# Reading a minibinder's interface with a rice germin-like protein

Let's begin with a cysteine. It sits in a loop near the beginning of our target, putative germin-like protein 12-4 from Oryza sativa subsp. japonica, just past a proline and a short strand. Our binder is a miniprotein of 83 residues. Every structure and outcome here is computed, and none is measured at the bench.

Here is the target: SDPSPLQDFCVADKHSPVRVNGLPCKDAKDVSVDDFFLAANLDKPMDTTKSKAGSNVTLINVMKLAGLNTLSISMARIDYAPKGQNPPHTHPRATEILTVLEGSLYVGFVTSNQANRENKLFTKTLNKGDVFVFPQGLIHFQFNPSYDKPAVAIAALSSQNPGAITIANAVFGSHPPISDDVLAKAFQVDKKAMDWLQAQFWENNHN

And here is the starting binder: GIILVKLYPNRSDKNPPPMTLRELYRYFRRYFDEEIVDVIMRSIRYLIRRDDFDENDILYLDIRVEMEDGRERVYYAEVRRER

This is the structural model for those sequences.
């Protein structure tokens, strides 16, 4: 629901050791226009070659823009190489709304467990200018199906700090690792296959 | 209206006597220097002005102060406004 504030803002005082229901407010006398400004260059392409998945997420949250504190939004640009993806992940604290600025994206989300033990997949191919919603907490992804053209999306998220859990990194690459006994049974594969999967994500968790 | 604060140690069920904001300031000044207490009070006043009270006119606070040795002091409070 929409809050009913009696004042317009609470710019984050990120350097204080104090927290009162979150980040404290700067003293009003120290607030300036620059607390609401960030030269973020979100109009410029970002390098996707450093990710094996072929995407790059540039998130503008309250840690980068202190003026967002208490305002329940953040913003991201996502660059996708040809055949690149933002792999299955969740935002535990936010719903995401996304639009395509360049290229096309195959997107989707998976529901929570249903009464019949089914999880339903909702997908769509988005063209430039199309809009899609990823409900809070649900596993979702975006994939650029083009062999030779990049894609770009802009998203808004309903939290000043949405969080992200990339499913494969968390499950296969946690430190310390989840034991083979747990994972092999959970995924219904032998331990050798599970060891191989965990090895693929080791670098993500040790860098 | 009048603002009263009940400060709870360790999530106790006991009903502590209410304090005014001035009394709350003095309470925290026994444990923290002026700069820290000023941030605490500014944050509380912000939440009051933001009108974050629930349907019973109670605002719940989670107050945390990171100490120089890395330990954290935690206080819970209920702020009530009298209409």

Each round makes one or more replacements in the baseline, the best design so far. The starting binder has no reliably predicted position on the target.

## Round 1: S43Y

According to the prediction, S43Y makes the binder worse at holding the target. A small serine in the binder's second helix becomes a bulky aromatic residue. Crowding is possible, but neither version docks clearly enough to tell. We keep serine.

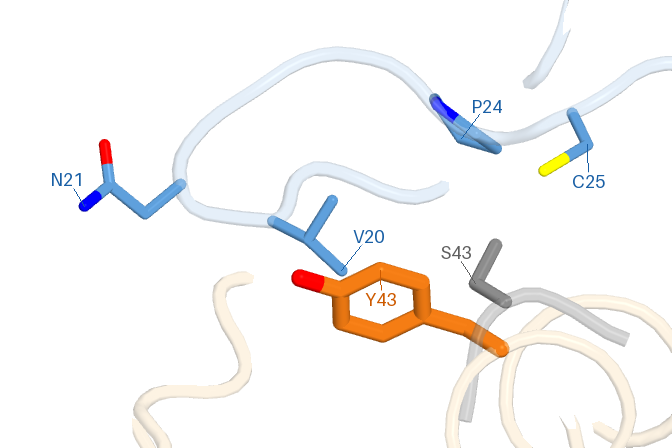
S43Y, with the old side chain in gray, the new one in orange, and target residues V20, N21, P24 and C25 in blue. Here and below, any dashes link polar atoms that lie close in one sampled model; the discussion ignores those that don't recur across predictions.

## Round 2: E66V

Bottom line on E66V: poorer predicted binding. This replacement removes a negative charge from the binder's second strand. Valine generally suits strands, but that is not enough here, and we have no dependable contacts to say why. Glutamate stays.

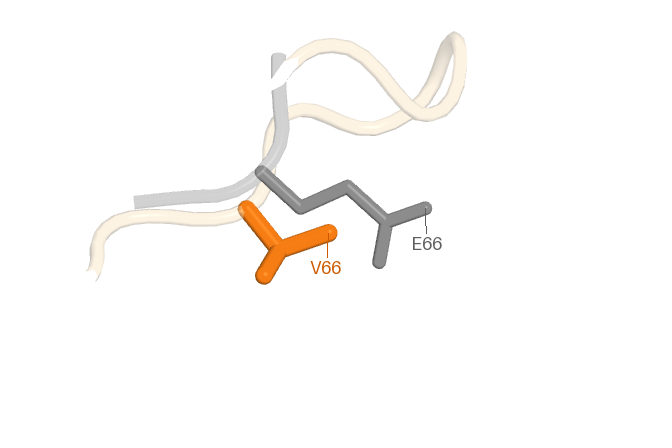
E66V, with the old binder laid onto the new pose.

## Round 3: V39I

In the V39I variant, the modelled bond with the target is about as strong as in the baseline. Isoleucine adds one carbon in the second helix while remaining branched and hydrophobic. The binder's placement is still uncertain, and we stay with valine.

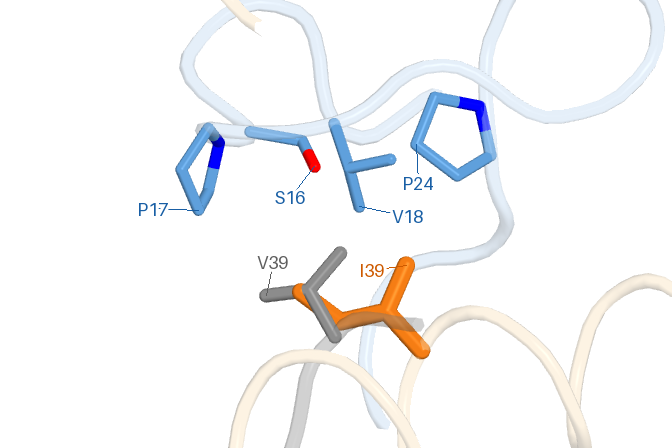
V39I with target residues S16, P17, V18 and P24.

## Round 4: L61S

In the L61S variant, the binder's predicted hold on the target is weaker. Serine strips hydrophobic bulk from the second strand, which could cost packing within the binder or against the target. With no settled pose, that remains a guess. Leucine stays.

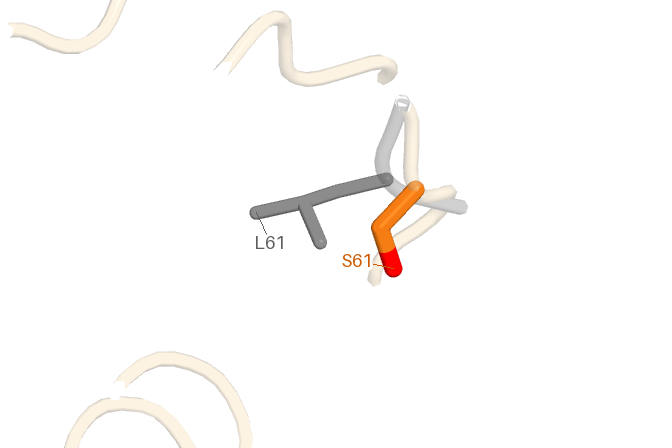
L61S, with the earlier binder superimposed on the new pose.

## Round 5: R50K

The prediction says R50K leaves the binder little better or worse at holding the target. Both side chains put a positive charge on the second helix, and neither version finds a clear docking position. We keep arginine.

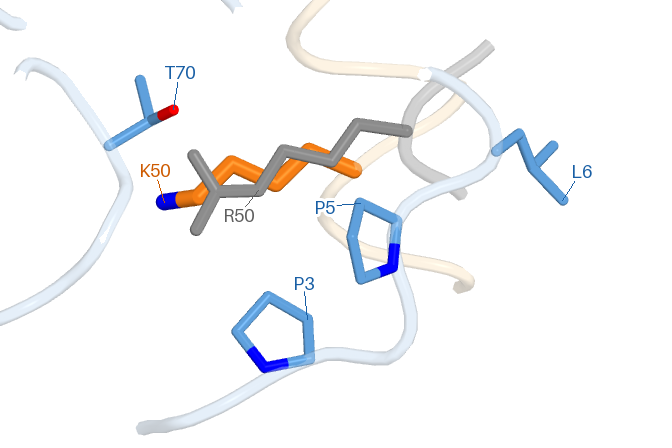
R50K with target residues P3, P5, L6 and T70.

## Round 6: R50L+D62N

The upshot of R50L+D62N: computed binding is essentially unaffected. The second helix loses a positive charge and the second strand a negative one. The pose stays unresolved, and we cannot tell whether both changes are neutral or cancel out. Neither is carried forward.

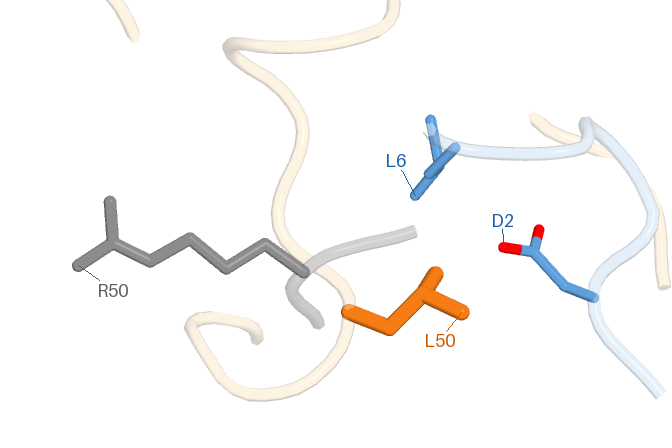
R50L with target residues D2 and L6, the old binder overlaid on the new pose.

## Round 7: Y46S

With Y46S, the bond with the target is predicted to be weaker than in the baseline. The second helix keeps a hydroxyl but loses an aromatic ring. That broad packing surface may be what matters, though there are no trustworthy contacts to compare. Tyrosine stays.

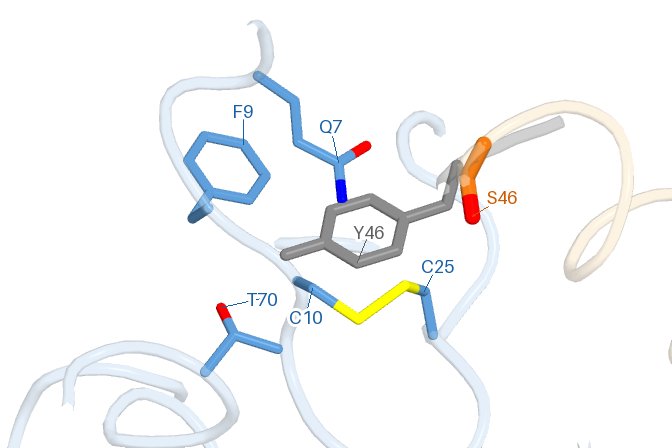
Y46S with target residues Q7, F9, C10, C25 and T70.

## Round 8: L47Q

In the L47Q variant, the binder's modelled hold is weaker. Glutamine puts a polar amide in place of a hydrophobic side chain on the second helix. Perhaps this position needs nonpolar surface, but both poses are too uncertain to show it. We keep leucine.

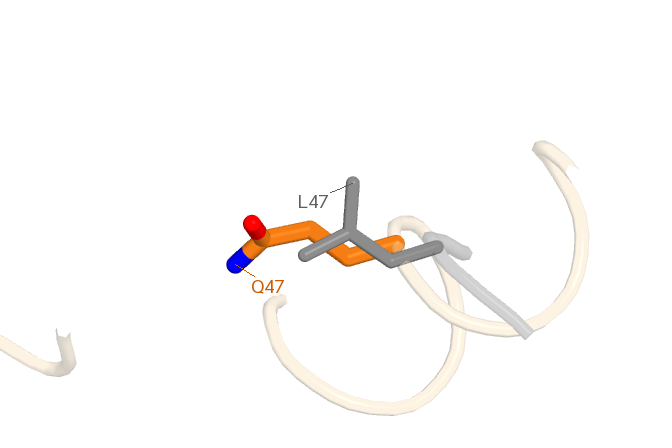
L47Q, with the old binder aligned to the new pose.

## Round 9: V39T

According to the prediction, V39T makes the binder better at holding the target. We now have a credible pose, in which binder T39 on the second helix rests against target V18 and P24.

Threonine has nearly valine's shape, with a hydroxyl replacing one methyl group. Since the larger isoleucine makes little difference, we might infer that this spot prefers a compact, partly polar residue. No hydrogen bond from T39 to the target appears, however, so the hydroxyl's role is unexplained. V39T becomes the baseline.

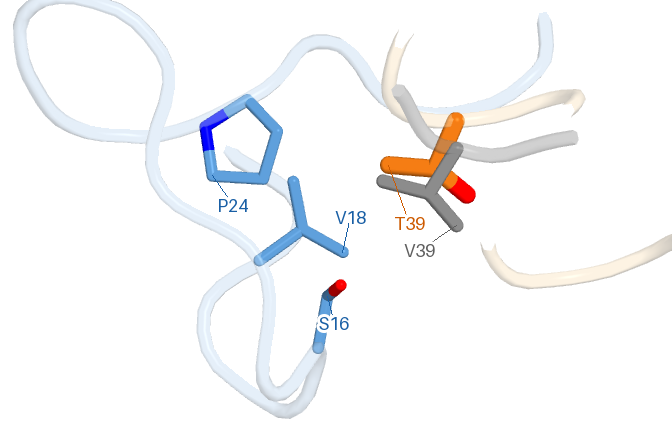
V39T with target residues S16, V18 and P24.

## Round 10: T39V+D51Q

Bottom line on T39V+D51Q: far poorer predicted binding. The defined pose disappears, including binder T39's packing against target V18 and P24. Binder D51, in a loop, has no consistent target contact to lose. Round 9 makes the return to valine our main suspect, although D51Q may contribute. We take neither.

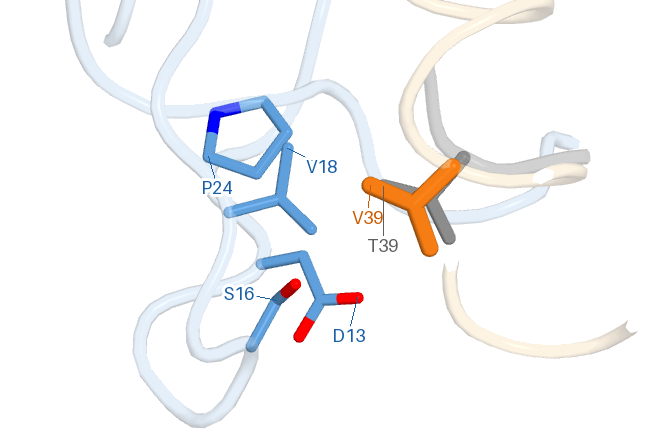
T39V with target residues D13, S16, V18 and P24.

## Round 11: R50K

With R50K, now alongside T39, the computed bond with the target is weaker than in the baseline. Binder R50 just grazes target T70, while lysine finds no lasting partner. Elsewhere, binder L21, R42 and R49 gain contacts with target S1, Q7 and P3, respectively, and binder I36 loses target V18.

This suggests a shift toward the target's first residues that does not pay off. Notice that the same replacement is neutral in round 5, perhaps because there is no settled interface to disturb. Arginine stays.

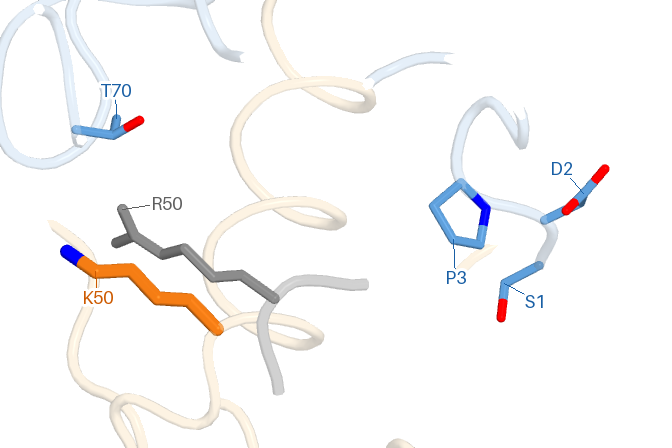
R50K with target residues S1, D2, P3 and T70.

## Round 12: D62R

In the D62R variant, the binder's expected hold is weaker. This second-strand position keeps its backbone hydrogen bonds to target N21, but its surroundings change. Binder R64 now presses against target R19, bringing two positive charges together, and binder I36 loses target P17 and V18. Those costs plausibly outweigh a new backbone hydrogen bond between binder R49 and target L6. We keep aspartate.

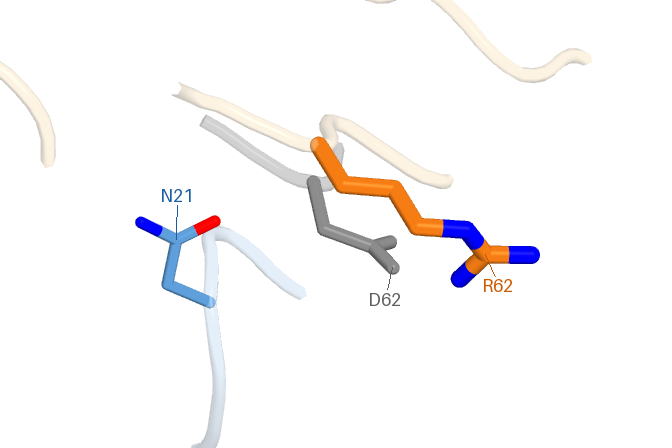
D62R with target residue N21.

## Round 13: V65M

The prediction has V65M making the binder worse at holding the target. Binder V65, on the second strand, only brushes target P17 and V18, yet with methionine the placement becomes unreliable. A short, branched residue may support this strand better than a long, flexible one. Valine stays.

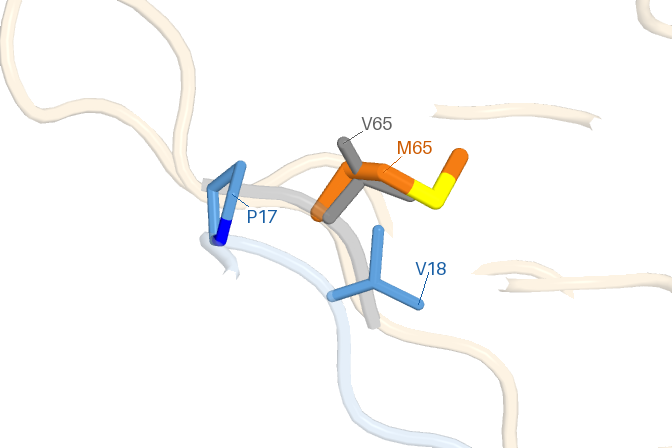
V65M with target residues P17 and V18.

## Round 14: L4E+S43Y

The verdict on L4E+S43Y: much poorer modelled binding. In the baseline, binder S43 nestles against target V20 and hydrogen bonds to the backbone of target C25, our opening cysteine. Binder L4, on the first strand, makes no regular target contact.

The variant has no convincing pose. Tyrosine may be too large, consistent with round 1, and glutamate may disturb the binder's own fold. We cannot divide the blame, and both are dropped.

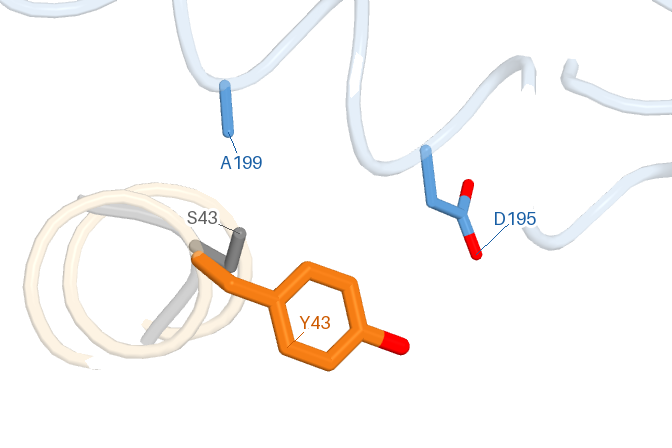
S43Y with target residues D195 and A199, the old binder laid onto the new pose.

## Round 15: D62Q

In the D62Q variant, the predicted bond with the target is far weaker than in the baseline. Binder D62 hydrogen bonds to target N21 through its backbone, which glutamine could also do, yet the clear pose is lost. Charge alone is no explanation, since reversing it with arginine costs less. The contacts leave this large effect unexplained, and aspartate stays.

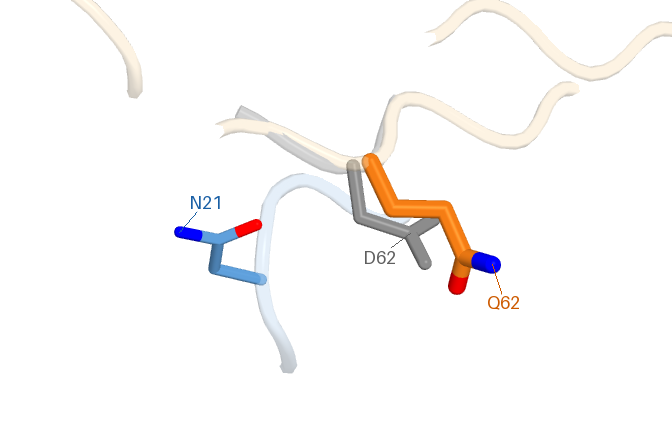
D62Q with target residue N21.

## Round 16: R64E

In the R64E variant, the binder's computed hold is stronger. Before and after, this second-strand position shares a backbone hydrogen bond with target R19. What changes is the charge beside that arginine, from positive to negative. No salt bridge appears, so better electrostatics is an inference, but it fits the close approach of like charges in round 12. R64E joins V39T in the baseline.

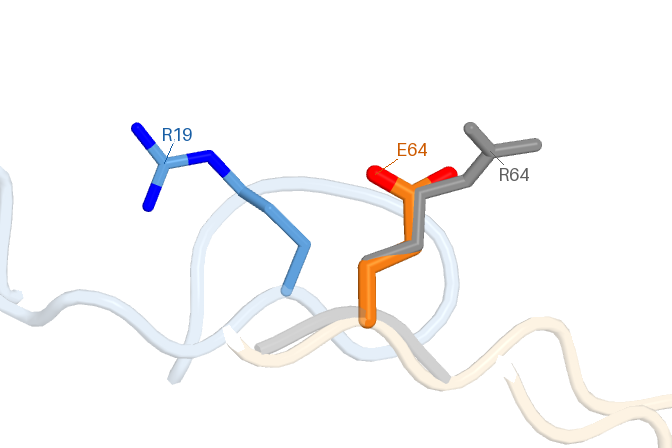
R64E with target residue R19.

## Round 17: S43T+L47Y

According to the prediction, S43T+L47Y makes the binder better at holding the target. Both sit on the second helix. Binder T43 keeps serine's contacts with target V20 and P24 and its hydrogen bond to the target C25 backbone, and now packs against that cysteine too. At binder position 47, leucine's contact with target N21 gives way to tyrosine's with target V20, which binder L61 also reaches.

Tighter packing around that valine is a plausible reason, but neither replacement can be credited alone. We carry both forward.

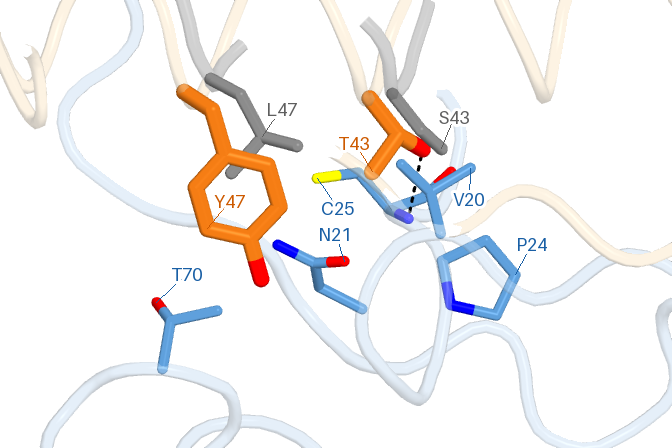
S43T+L47Y with target residues V20, N21, P24, C25 and T70.

## V39T+S43T+L47Y+R64E

This combination is our best design. Its predicted binding is far better than the start's, and the modelled interface carries moderate confidence.

Here is its sequence: GIILVKLYPNRSDKNPPPMTLRELYRYFRRYFDEEIVDTIMRTIRYYIRRDDFDENDILYLDIEVEMEDGRERVYYAEVRRER

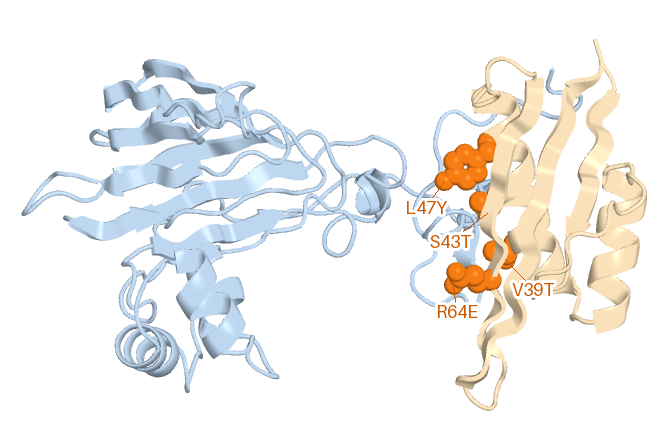
The whole final complex, with the target in pale blue, the binder in pale orange, and side chains that differ from the start as orange spheres.

So what does this target want? The predictions favor a helix and a strand working together. Along the binder's strand, the backbones of Y60 and D62 hydrogen bond to target N21, that of E64 to target R19, and that of E66 to target P17. Hydrophobic binder residues L61 and I63 cover target V20. Among the variants tried, acidic side chains are preferred at binder positions 62, 64 and 66.

On the helix, the predictions favor compact threonines at 39 and 43, both against target P24, with binder I36 and I40 covering target V18. Binder Y47 meets target V20, while binder Y46 spreads across target F9, C10, C25 and T70. Three binder arginines complete the surface: R42 forms a salt bridge with target D27 and bonds to the target C25 backbone, R49 lies against target Q7, and R50 bonds to the target T70 backbone.

In the binder, the predictions argue against tyrosine at 43, methionine at 65, lysine at 50 and purely hydrophobic residues at 39. They also disfavor trading the packing side chains at 46, 47 and 61 for small or polar ones, and placing positive charge on the strand beside target R19.